Antibody Fv variants against the Montyvirus minor tail protein

The target was the minor tail protein from Montyvirus.

Target sequence: MIRTALMNVGKLFEDRNKRVLDLFEQRLIDLAVDSRAQLSTAEADMRDASRNSGSKVKIEKAMEEYEIRKATIKVVDGLIGDLNAIMQRVHLGG

Starting Fv, numbered sequentially along each chain: VH: QVQLQESGPGLVKPSETLSLTCTVSGFSVTFYAGHWVRQAPGKGLEWLGVINTSGDTAYNTPFTSRLTISVDTSKNQFSLKLSSVTAADTAVYYCARSKLAEFDHWGQGTLVTVSS VL: EIVLTQSPDFQSVTPKEKVTITCRASQSIKFDLHWYQQKPDQSPKLLIKHAAFLESGIPSRFSGSGSGTDFTLTINSLEAEDAATYYCQQGYTVLATFGQGTKLEIK

Predicted complex (target, then binder):
């Protein structure tokens, strides 16, 4: 009776922790994809500014936005790599 | 249990659009990102693109002008459209889901032949 | 783009032998290297995740090691059913790339 109840509580903790980890992993993947979509948009804006306008200000702004998105992608990719390294050390296998 | 199943026409004419749907069960497209991967006959695996749970996409560079991935949350499906196809697009097309960027579940694959 | 180069492209092997397949990345991908097995007319199957972790249900004769740029898949005692093509895949970026594959055949 008591031992069965303790096993049930332990299982609930394991299940909840797995859900939290799954959620965190998927939000990181969402951010990685979103960052790529924003880079693609910035790249397209940079091409349009170069092709359709002689405006130096528009071209420079588009180039700056592109570089910001590249830097953001490096940070996000680094976070994914850091999570994988942590999981390997703390035995978070599925 | 987690399952993915590709469906769509097996034969597509050159210059037309290849259209495939991945039907998912055992998980929600609102919770896991969906991917498309293809394999030309006798060749290796080629990643095409991903759609996240918010509907944002990222594509492999050679495909950015021809590829569209979309999601239908009400049907628990995500889809692929590849425009202006040639014989080089003949392949088995797989849908897959990722956890932390590893593909833990794959569909069975569907052969799409591009032929006159 | 992160390029993965596998070696060898092809290997003919005898059952019970130890088999080693390597994957080299064009830049550091830390531990974000995954291995897949694909038998003829089948979908790829995840074997090893995060360089060294066996996926559930995978026989213990499979193991993975490495980090950074150099990774290894090992089959310690080859079985006949292990004849397949093996792929590495980087998950360091969401823009996945695969190695070109290593085909194992039974002598």
């Amino acid at each position: 009776m008591i031992r069965t109840a303790l096993m049930n509580v332990g299982k609930l903790f394991e299940d909840r922790n797995k859900r939290v980890l799954d959620l965190f992993e998927q939000r990181l993947i969402d951010l990685a994809v979103d960052s790529r979509a924003q880079l693609s948009t910035a790249e397209a804006d940079m091409r349009d500014a170069s092709r359709n306008s002689g405006s130096k200000v528009k071209i420079e702004k588009a180039m700056e936005e592109y570089e910001i998105r590249k830097a953001t992608i490096k940070v996000v990719d680094g976070l994914i790599g850091d999570l994988n390294a942590i999981m390997q050390r703390v035995h978070l296998g599925g | 249990q987690v399952q993915l199943q590709e469906s769509g026409p097996g034969l597509v004419k050159p210059s037309e659009t290849l259209s495939l749907t991945c039907t998912v069960s055992g998980f929600s497209v609102t919770f896991y990102a969906g991917h498309w991967v293809r394999q030309a006959p006798g060749k290796g695996l080629e990643w095409l693109g991903v759609i996240n749970t918010s509907g944002d996409t990222a594509y492999n560079t050679p495909f950015t002008s021809r590829l569209t991935i979309s999601v239908d949350t009400s049907k628990n499906q995500f889809s692929l459209k590849l425009s202006s196809v040639t014989a080089a697009d003949t392949a088995v097309y797989y849908c897959a889901r990722s956890k932390l960027a590893e593909f833990d579940h794959w569909g069975q694959g569907t052969l799409v032949t591009v032929s006159s | 783009e992160i390029v993965l180069t596998q070696s060898p492209d092809f290997q003919s092997v005898t059952p019970k032998e130890k088999v080693t397949i390597t994957c080299r990345a064009s830049q550091s991908i830390k531990f974000d290297l995954h291995w897949y097995q694909q038998k003829p007319d089948q979908s790829p199957k995840l074997l090893i995740k995060h360089a060294a972790f066996l996926e559930s249900g995978i026989p213990s004769r499979f193991s993975g090691s490495g980090s950074g740029t150099d990774f290894t898949l090992t089959i310690n005692s080859l079985e006949a059913e292990d004849a397949a093509t093996y792929y590495c895949q980087q998950g360091y970026t969401v823009l996945a790339t695969f190695g070109q594959g290593t085909k194992l055949e039974i002598k």

Nothing here was measured; every structure and every effect on binding is a prediction.

When heavy-chain Phe31→Ser was introduced, the predicted complex was far weaker than with the starting baseline. This CDR-H1 ring had rested against target Asp22 and Leu23. Serine probably could not cover that patch, although the variant gave no reliable pose to check.

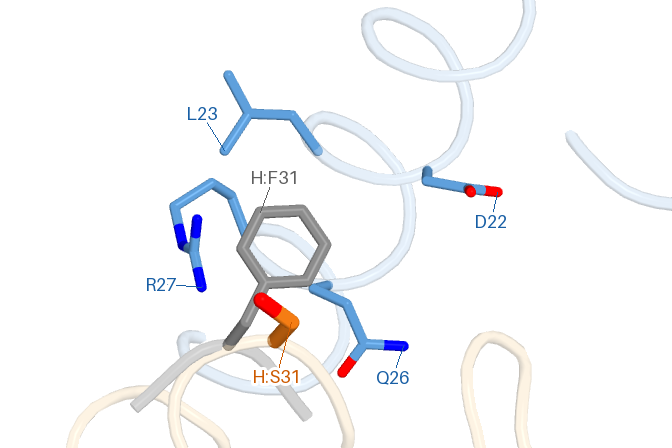
Heavy-chain Phe31→Ser is overlaid on the baseline pose, with the old side chain gray, the new one orange, and target Asp22, Leu23, Gln26 and Arg27 blue. Only one of the repeated predictions is pictured each time, with dashes for its possible hydrogen bonds; the discussion ignores those that don't recur across predictions.

The heavy-chain Phe31→Ser / light-chain Lys30→Gly variant was predicted to leave the Fv less able to bind. Besides the same ring, it removed a CDR-L1 lysine that had lain against target Gly81 and formed a salt bridge with Asp82. The pose was again uncertain, leaving it unclear why the penalty was smaller than for serine alone.

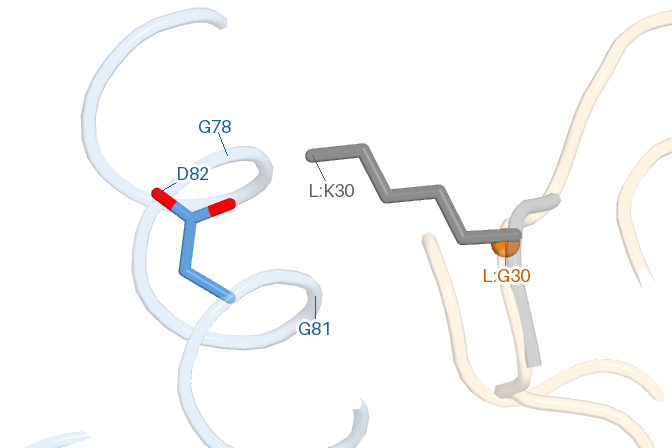
Light-chain Lys30→Gly is overlaid on the baseline pose near target Gly78, Gly81 and Asp82.

Computed binding strength for light-chain Asp32→Ala was far higher, and this variant became the baseline. The CDR-L1 aspartate had hydrogen-bonded to target Asn84, whereas alanine simply packed against it. Light-chain Ala52 also gained contact with target Gln88, and light-chain Tyr92 with target Asp77 and Gly81. Stripping water from the carboxylate may have cost more than its hydrogen bond repaid.

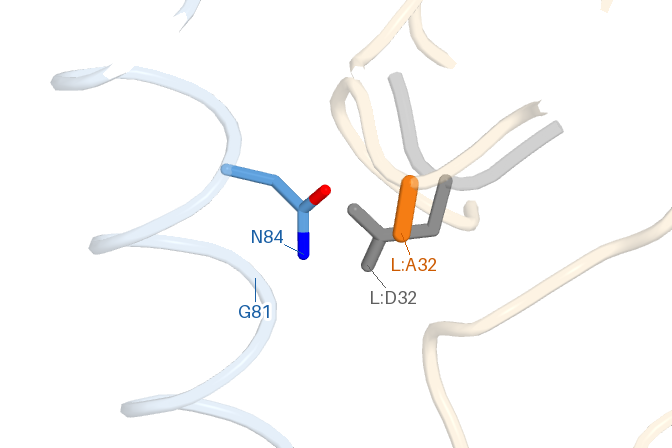
Light-chain Asp32→Ala is shown with target Gly81 and Asn84.

Light-chain Phe53→Gln / Gly91→Asn was flagged in prediction as probably looser than the baseline. In CDR-L2, glutamine traded the ring's packing on target Met87 and His91 for hydrogen bonds to the backbone of Met87 and Val90. Light-chain position 91 only grazed the target before and after, while light-chain Phe31 lost target Asn84 and light-chain Tyr92 lost target Asp77. Neither edit could be blamed alone.

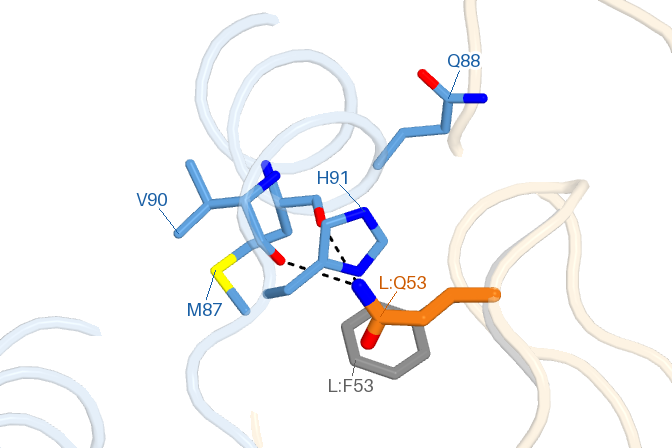
Light-chain Phe53→Gln is shown with target Met87, Gln88, Val90 and His91.

With light-chain His50→Phe, the modelled complex was far weaker. Phenylalanine kept this CDR-L2 position against target Met87 and Gln88 but could not reproduce histidine's hydrogen bond to Asn84, and packing elsewhere on the light chain also slipped. Covering the target's amide without offering it a polar partner was a plausible cause.

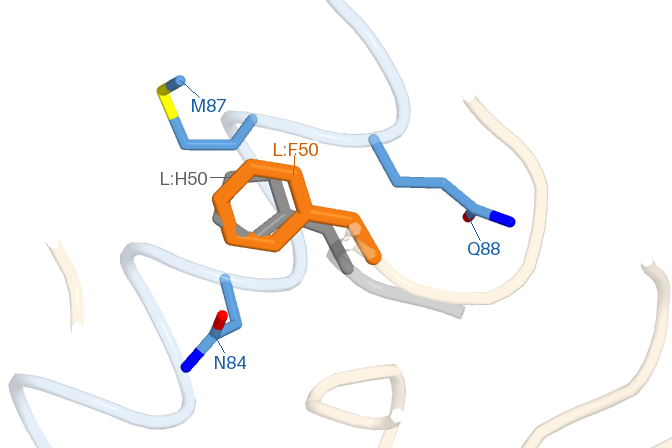
Light-chain His50→Phe is shown with target Asn84, Met87 and Gln88.

The heavy-chain Ser54→Arg / light-chain Phe53→Thr variant was expected to bind better, and both edits were carried forward. The CDR-H2 serine had hardly reached target Asp30, while the longer, positive arginine formed a salt bridge with Asp34. Threonine kept contact with target His91 but gave up Met87. New hydrogen bonds included one from heavy-chain Asn52 to target Asp34. Charge pairing may have helped, but the edits were not tested separately.

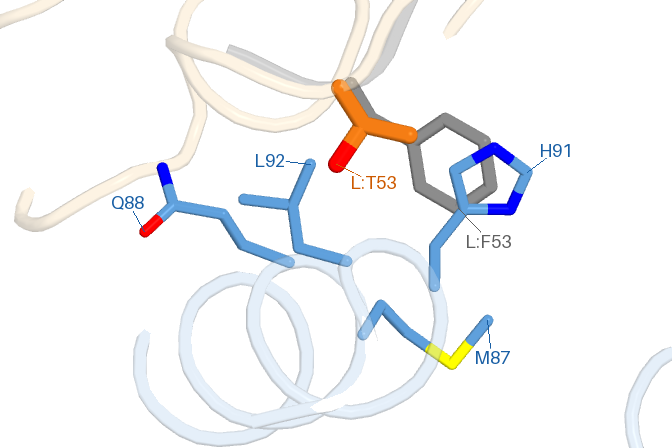
Light-chain Phe53→Thr is shown with target Met87, Gln88, His91 and Leu92.

Predicted binding for light-chain Lys30→Arg / Thr53→Gln seemed level with the baseline, which stayed in place. Arginine preserved the salt bridge to target Asp82 but lost a hydrogen bond to the Gly78 backbone. Glutamine left target His91 and only brushed Met87.

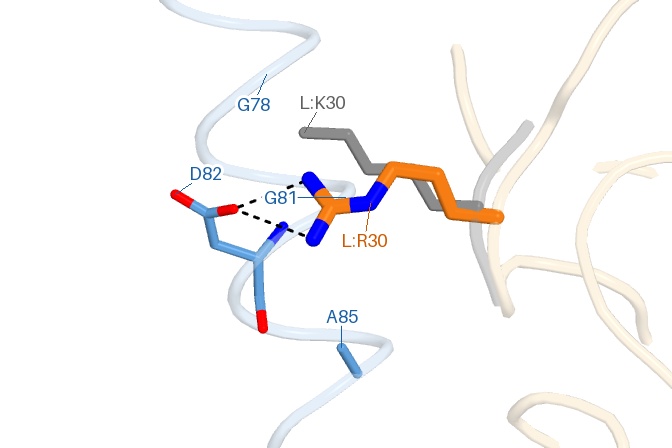
Light-chain Lys30→Arg is shown with target Gly78, Gly81, Asp82 and Ala85.

Heavy-chain Leu100→Asp / light-chain Val94→Ala was predicted to be far looser. The CDR-H3 leucine had nestled among target Glu25, Ile80, Leu83 and Asn84, and the CDR-L3 valine against target Ala32, Val33 and Arg36. No dependable pose emerged, but both edits removed nonpolar surface, and aspartate would presumably have been repelled by target Glu25.

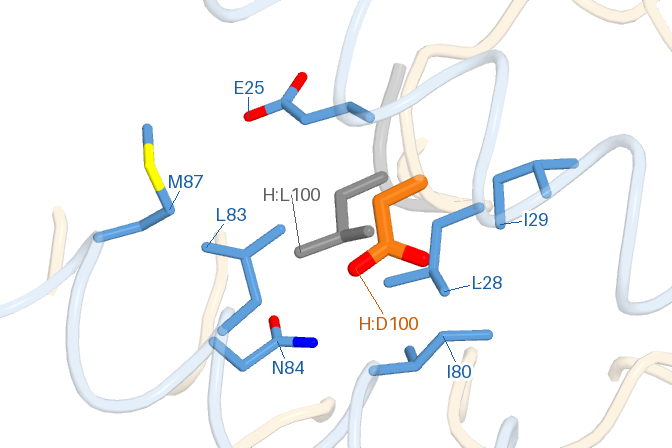
Heavy-chain Leu100→Asp is overlaid on the baseline pose among target residues including Glu25, Ile29, Ile80 and Leu83.

When heavy-chain Asp56→Thr / light-chain Thr53→Val was introduced, the computed complex was tighter, making this the new baseline. The CDR-H2 aspartate had sat close to the like-charged target Asp34; threonine hydrogen-bonded to that residue and also touched Val33. Valine extended its position's packing from target His91 to Gln88 and Leu92, and heavy-chain Arg54 gained a salt bridge to target Asp30. Relieved repulsion and broader packing could both have contributed.

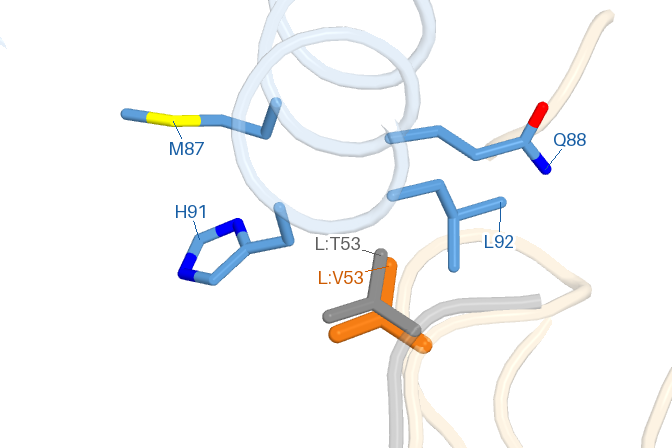
Light-chain Thr53→Val is shown with target Met87, Gln88, His91 and Leu92.

The light-chain Phe31→Tyr / Thr93→Gln variant was predicted to leave the Fv about as able to bind, and was not kept. Tyrosine covered target Asn84, Ala85 and Gln88 as phenylalanine had. In CDR-L3, glutamine replaced packing on target Asp77 with a hydrogen bond, so both positions retained their partners.

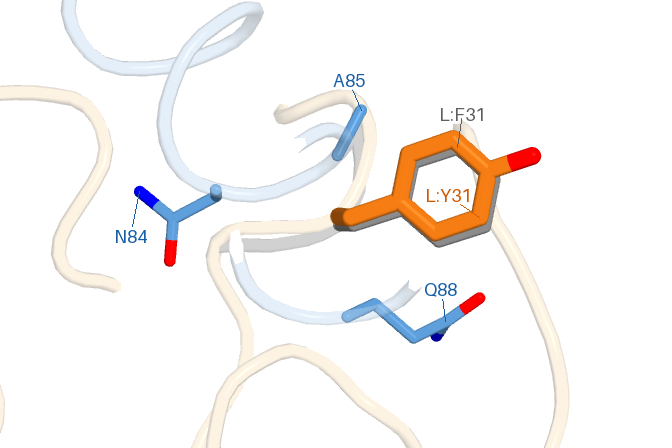
Light-chain Phe31→Tyr is shown with target Asn84, Ala85 and Gln88.

Modelled binding strength for heavy-chain Lys99→His / Leu100→His was lower than for the baseline. At position 99, a salt bridge to target Asp22 became a hydrogen bond with some packing. Heavy-chain His100 reached target Asp22 and Met87 but abandoned Ile29, Ile80, Leu83 and Asn84. The lost charge pair, the vacated hydrophobic patch or both may have been responsible.

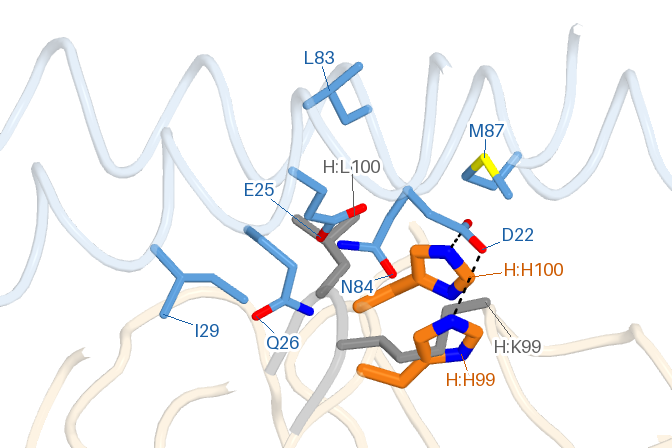
Heavy-chain Lys99→His / Leu100→His is shown with target residues including Asp22, Glu25, Ile29 and Met87.

Heavy-chain Thr30→Ala / Arg54→Tyr was computed to be probably indistinguishable from the baseline and was set aside. The threonine had only skimmed target Arg27. Tyrosine still packed on target Asp30 but lost the salt bridges to Asp30 and Asp34. Removing a positive charge from beside target Arg27 may have offset that loss.

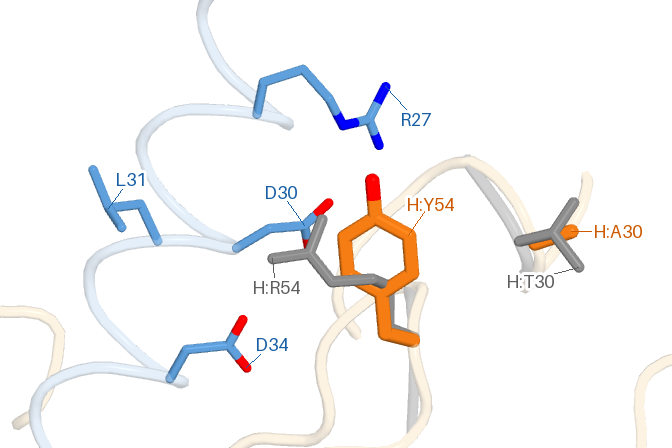
Heavy-chain Thr30→Ala / Arg54→Tyr is shown with target Arg27, Asp30, Leu31 and Asp34.

With heavy-chain Thr53→Met / Ser98→Asp, the predicted complex was about as tight, so the baseline stood. Methionine stayed against target Asp30 but lost threonine's hydrogen bonds to it and to Arg27. In CDR-H3, aspartate added a hydrogen bond to target Gln26 and contact with Ile29, while heavy-chain Lys99 paired with target Glu25. Gains and losses may have cancelled.

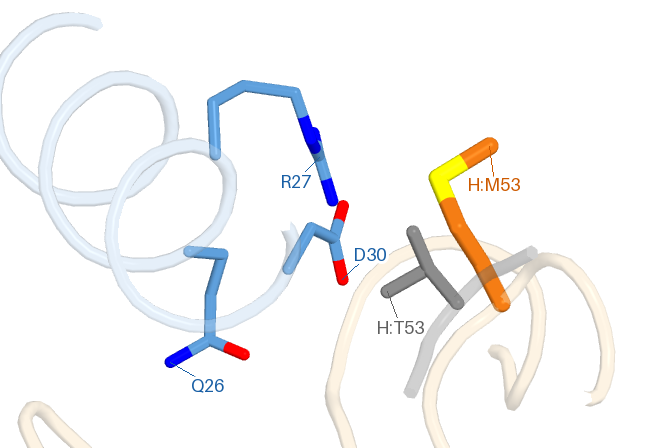
Heavy-chain Thr53→Met is shown with target Gln26, Arg27 and Asp30.

The heavy-chain Tyr32→Trp variant was expected to bind about equally well and was not adopted. Either CDR-H1 ring lay against target Gln26, and tryptophan packed on Asp22 where tyrosine had hydrogen-bonded. The site apparently had room for a larger aromatic without rewarding it.

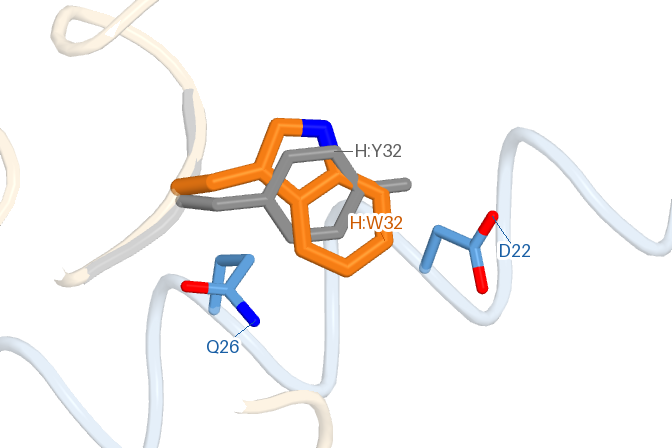
Heavy-chain Tyr32→Trp is shown with target Asp22 and Gln26.

Predicted binding strength for heavy-chain Leu100→Arg / light-chain His50→Tyr was far lower than for the baseline. Arginine gained a salt bridge to target Glu25 but lost Ile29, Ile80 and Asn84, and tyrosine lacked histidine's hydrogen bond to target Asn84. Both changes echoed earlier losses at these positions, though their shares could not be separated.

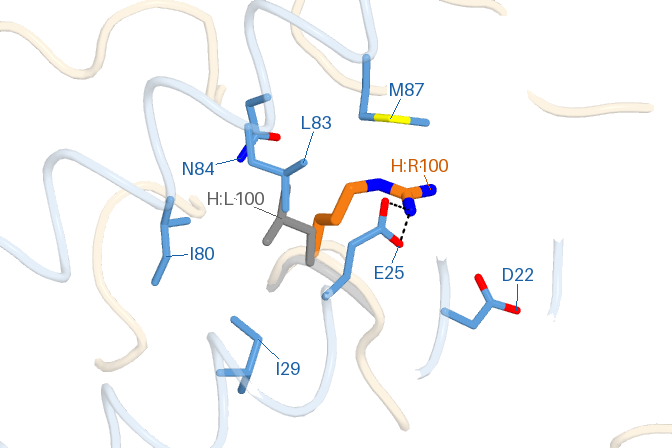
Heavy-chain Leu100→Arg is shown with target residues including Glu25, Ile29, Ile80 and Leu83.

Heavy-chain Phe31→Asp / light-chain Leu95→Glu was modelled as probably no different from the baseline, which was retained. Aspartate gave up the ring's contacts with target Asp22 and Leu23, while the CDR-L3 glutamate stayed against target Arg36 and added a salt bridge to it. Given serine's earlier cost at heavy-chain position 31, that bridge may have masked a loss, or the ring may have mattered less in this baseline.

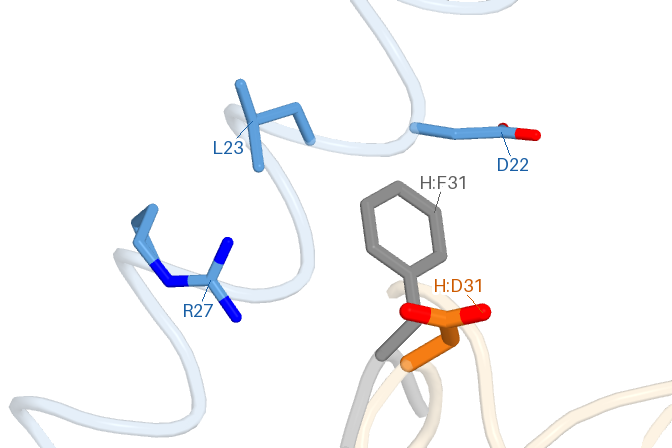
Heavy-chain Phe31→Asp is shown with target Asp22, Leu23 and Arg27.

The top-ranked design carried heavy-chain Ser54→Arg / Asp56→Thr and light-chain Asp32→Ala / Phe53→Val, and was predicted to bind far better than the start, with a confidently modelled interface.

Final sequence: VH: QVQLQESGPGLVKPSETLSLTCTVSGFSVTFYAGHWVRQAPGKGLEWLGVINTRGTTAYNTPFTSRLTISVDTSKNQFSLKLSSVTAADTAVYYCARSKLAEFDHWGQGTLVTVSS VL: EIVLTQSPDFQSVTPKEKVTITCRASQSIKFALHWYQQKPDQSPKLLIKHAAVLESGIPSRFSGSGSGTDFTLTINSLEAEDAATYYCQQGYTVLATFGQGTKLEIK

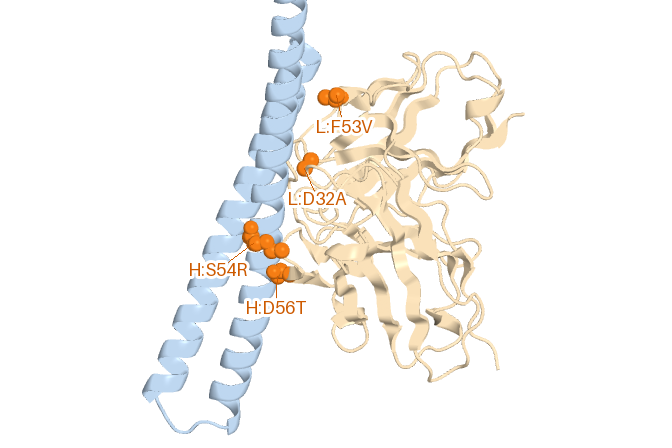
The final complex is shown with the target pale blue, the binder pale orange and side chains that differ from the start as orange spheres.

On this helical surface, the predictions favored leucine at heavy-chain 100, against target Ile29, Ile80 and Leu83; every variant with a polar or charged replacement fared worse, although each carried a second edit. Around target Asn84, single edits supported a small, neutral alanine at light-chain 32 and a hydrogen-bonding histidine at light-chain 50. Phenylalanine was preferred to serine at heavy-chain 31, while backbone hydrogen bonds from heavy-chain 33, 98 and 99 held target Gln26.

Paired edits pointed, less firmly, to a neutral hydrogen-bonding residue at heavy-chain 56 and a compact hydrophobic one at light-chain 53. Arginine at heavy-chain 54 suited target Asp30 and Asp34 but seemed replaceable by tyrosine. The best design also kept positive charges at heavy-chain 99 and light-chain 30, facing target Asp22 and Asp82 respectively. The predictions argued against placing acids beside target Asn84 or Asp34, replacing light-chain His50 with a ring that misses its hydrogen bond, and giving up the hydrophobic packing of heavy-chain Leu100 for polar contacts.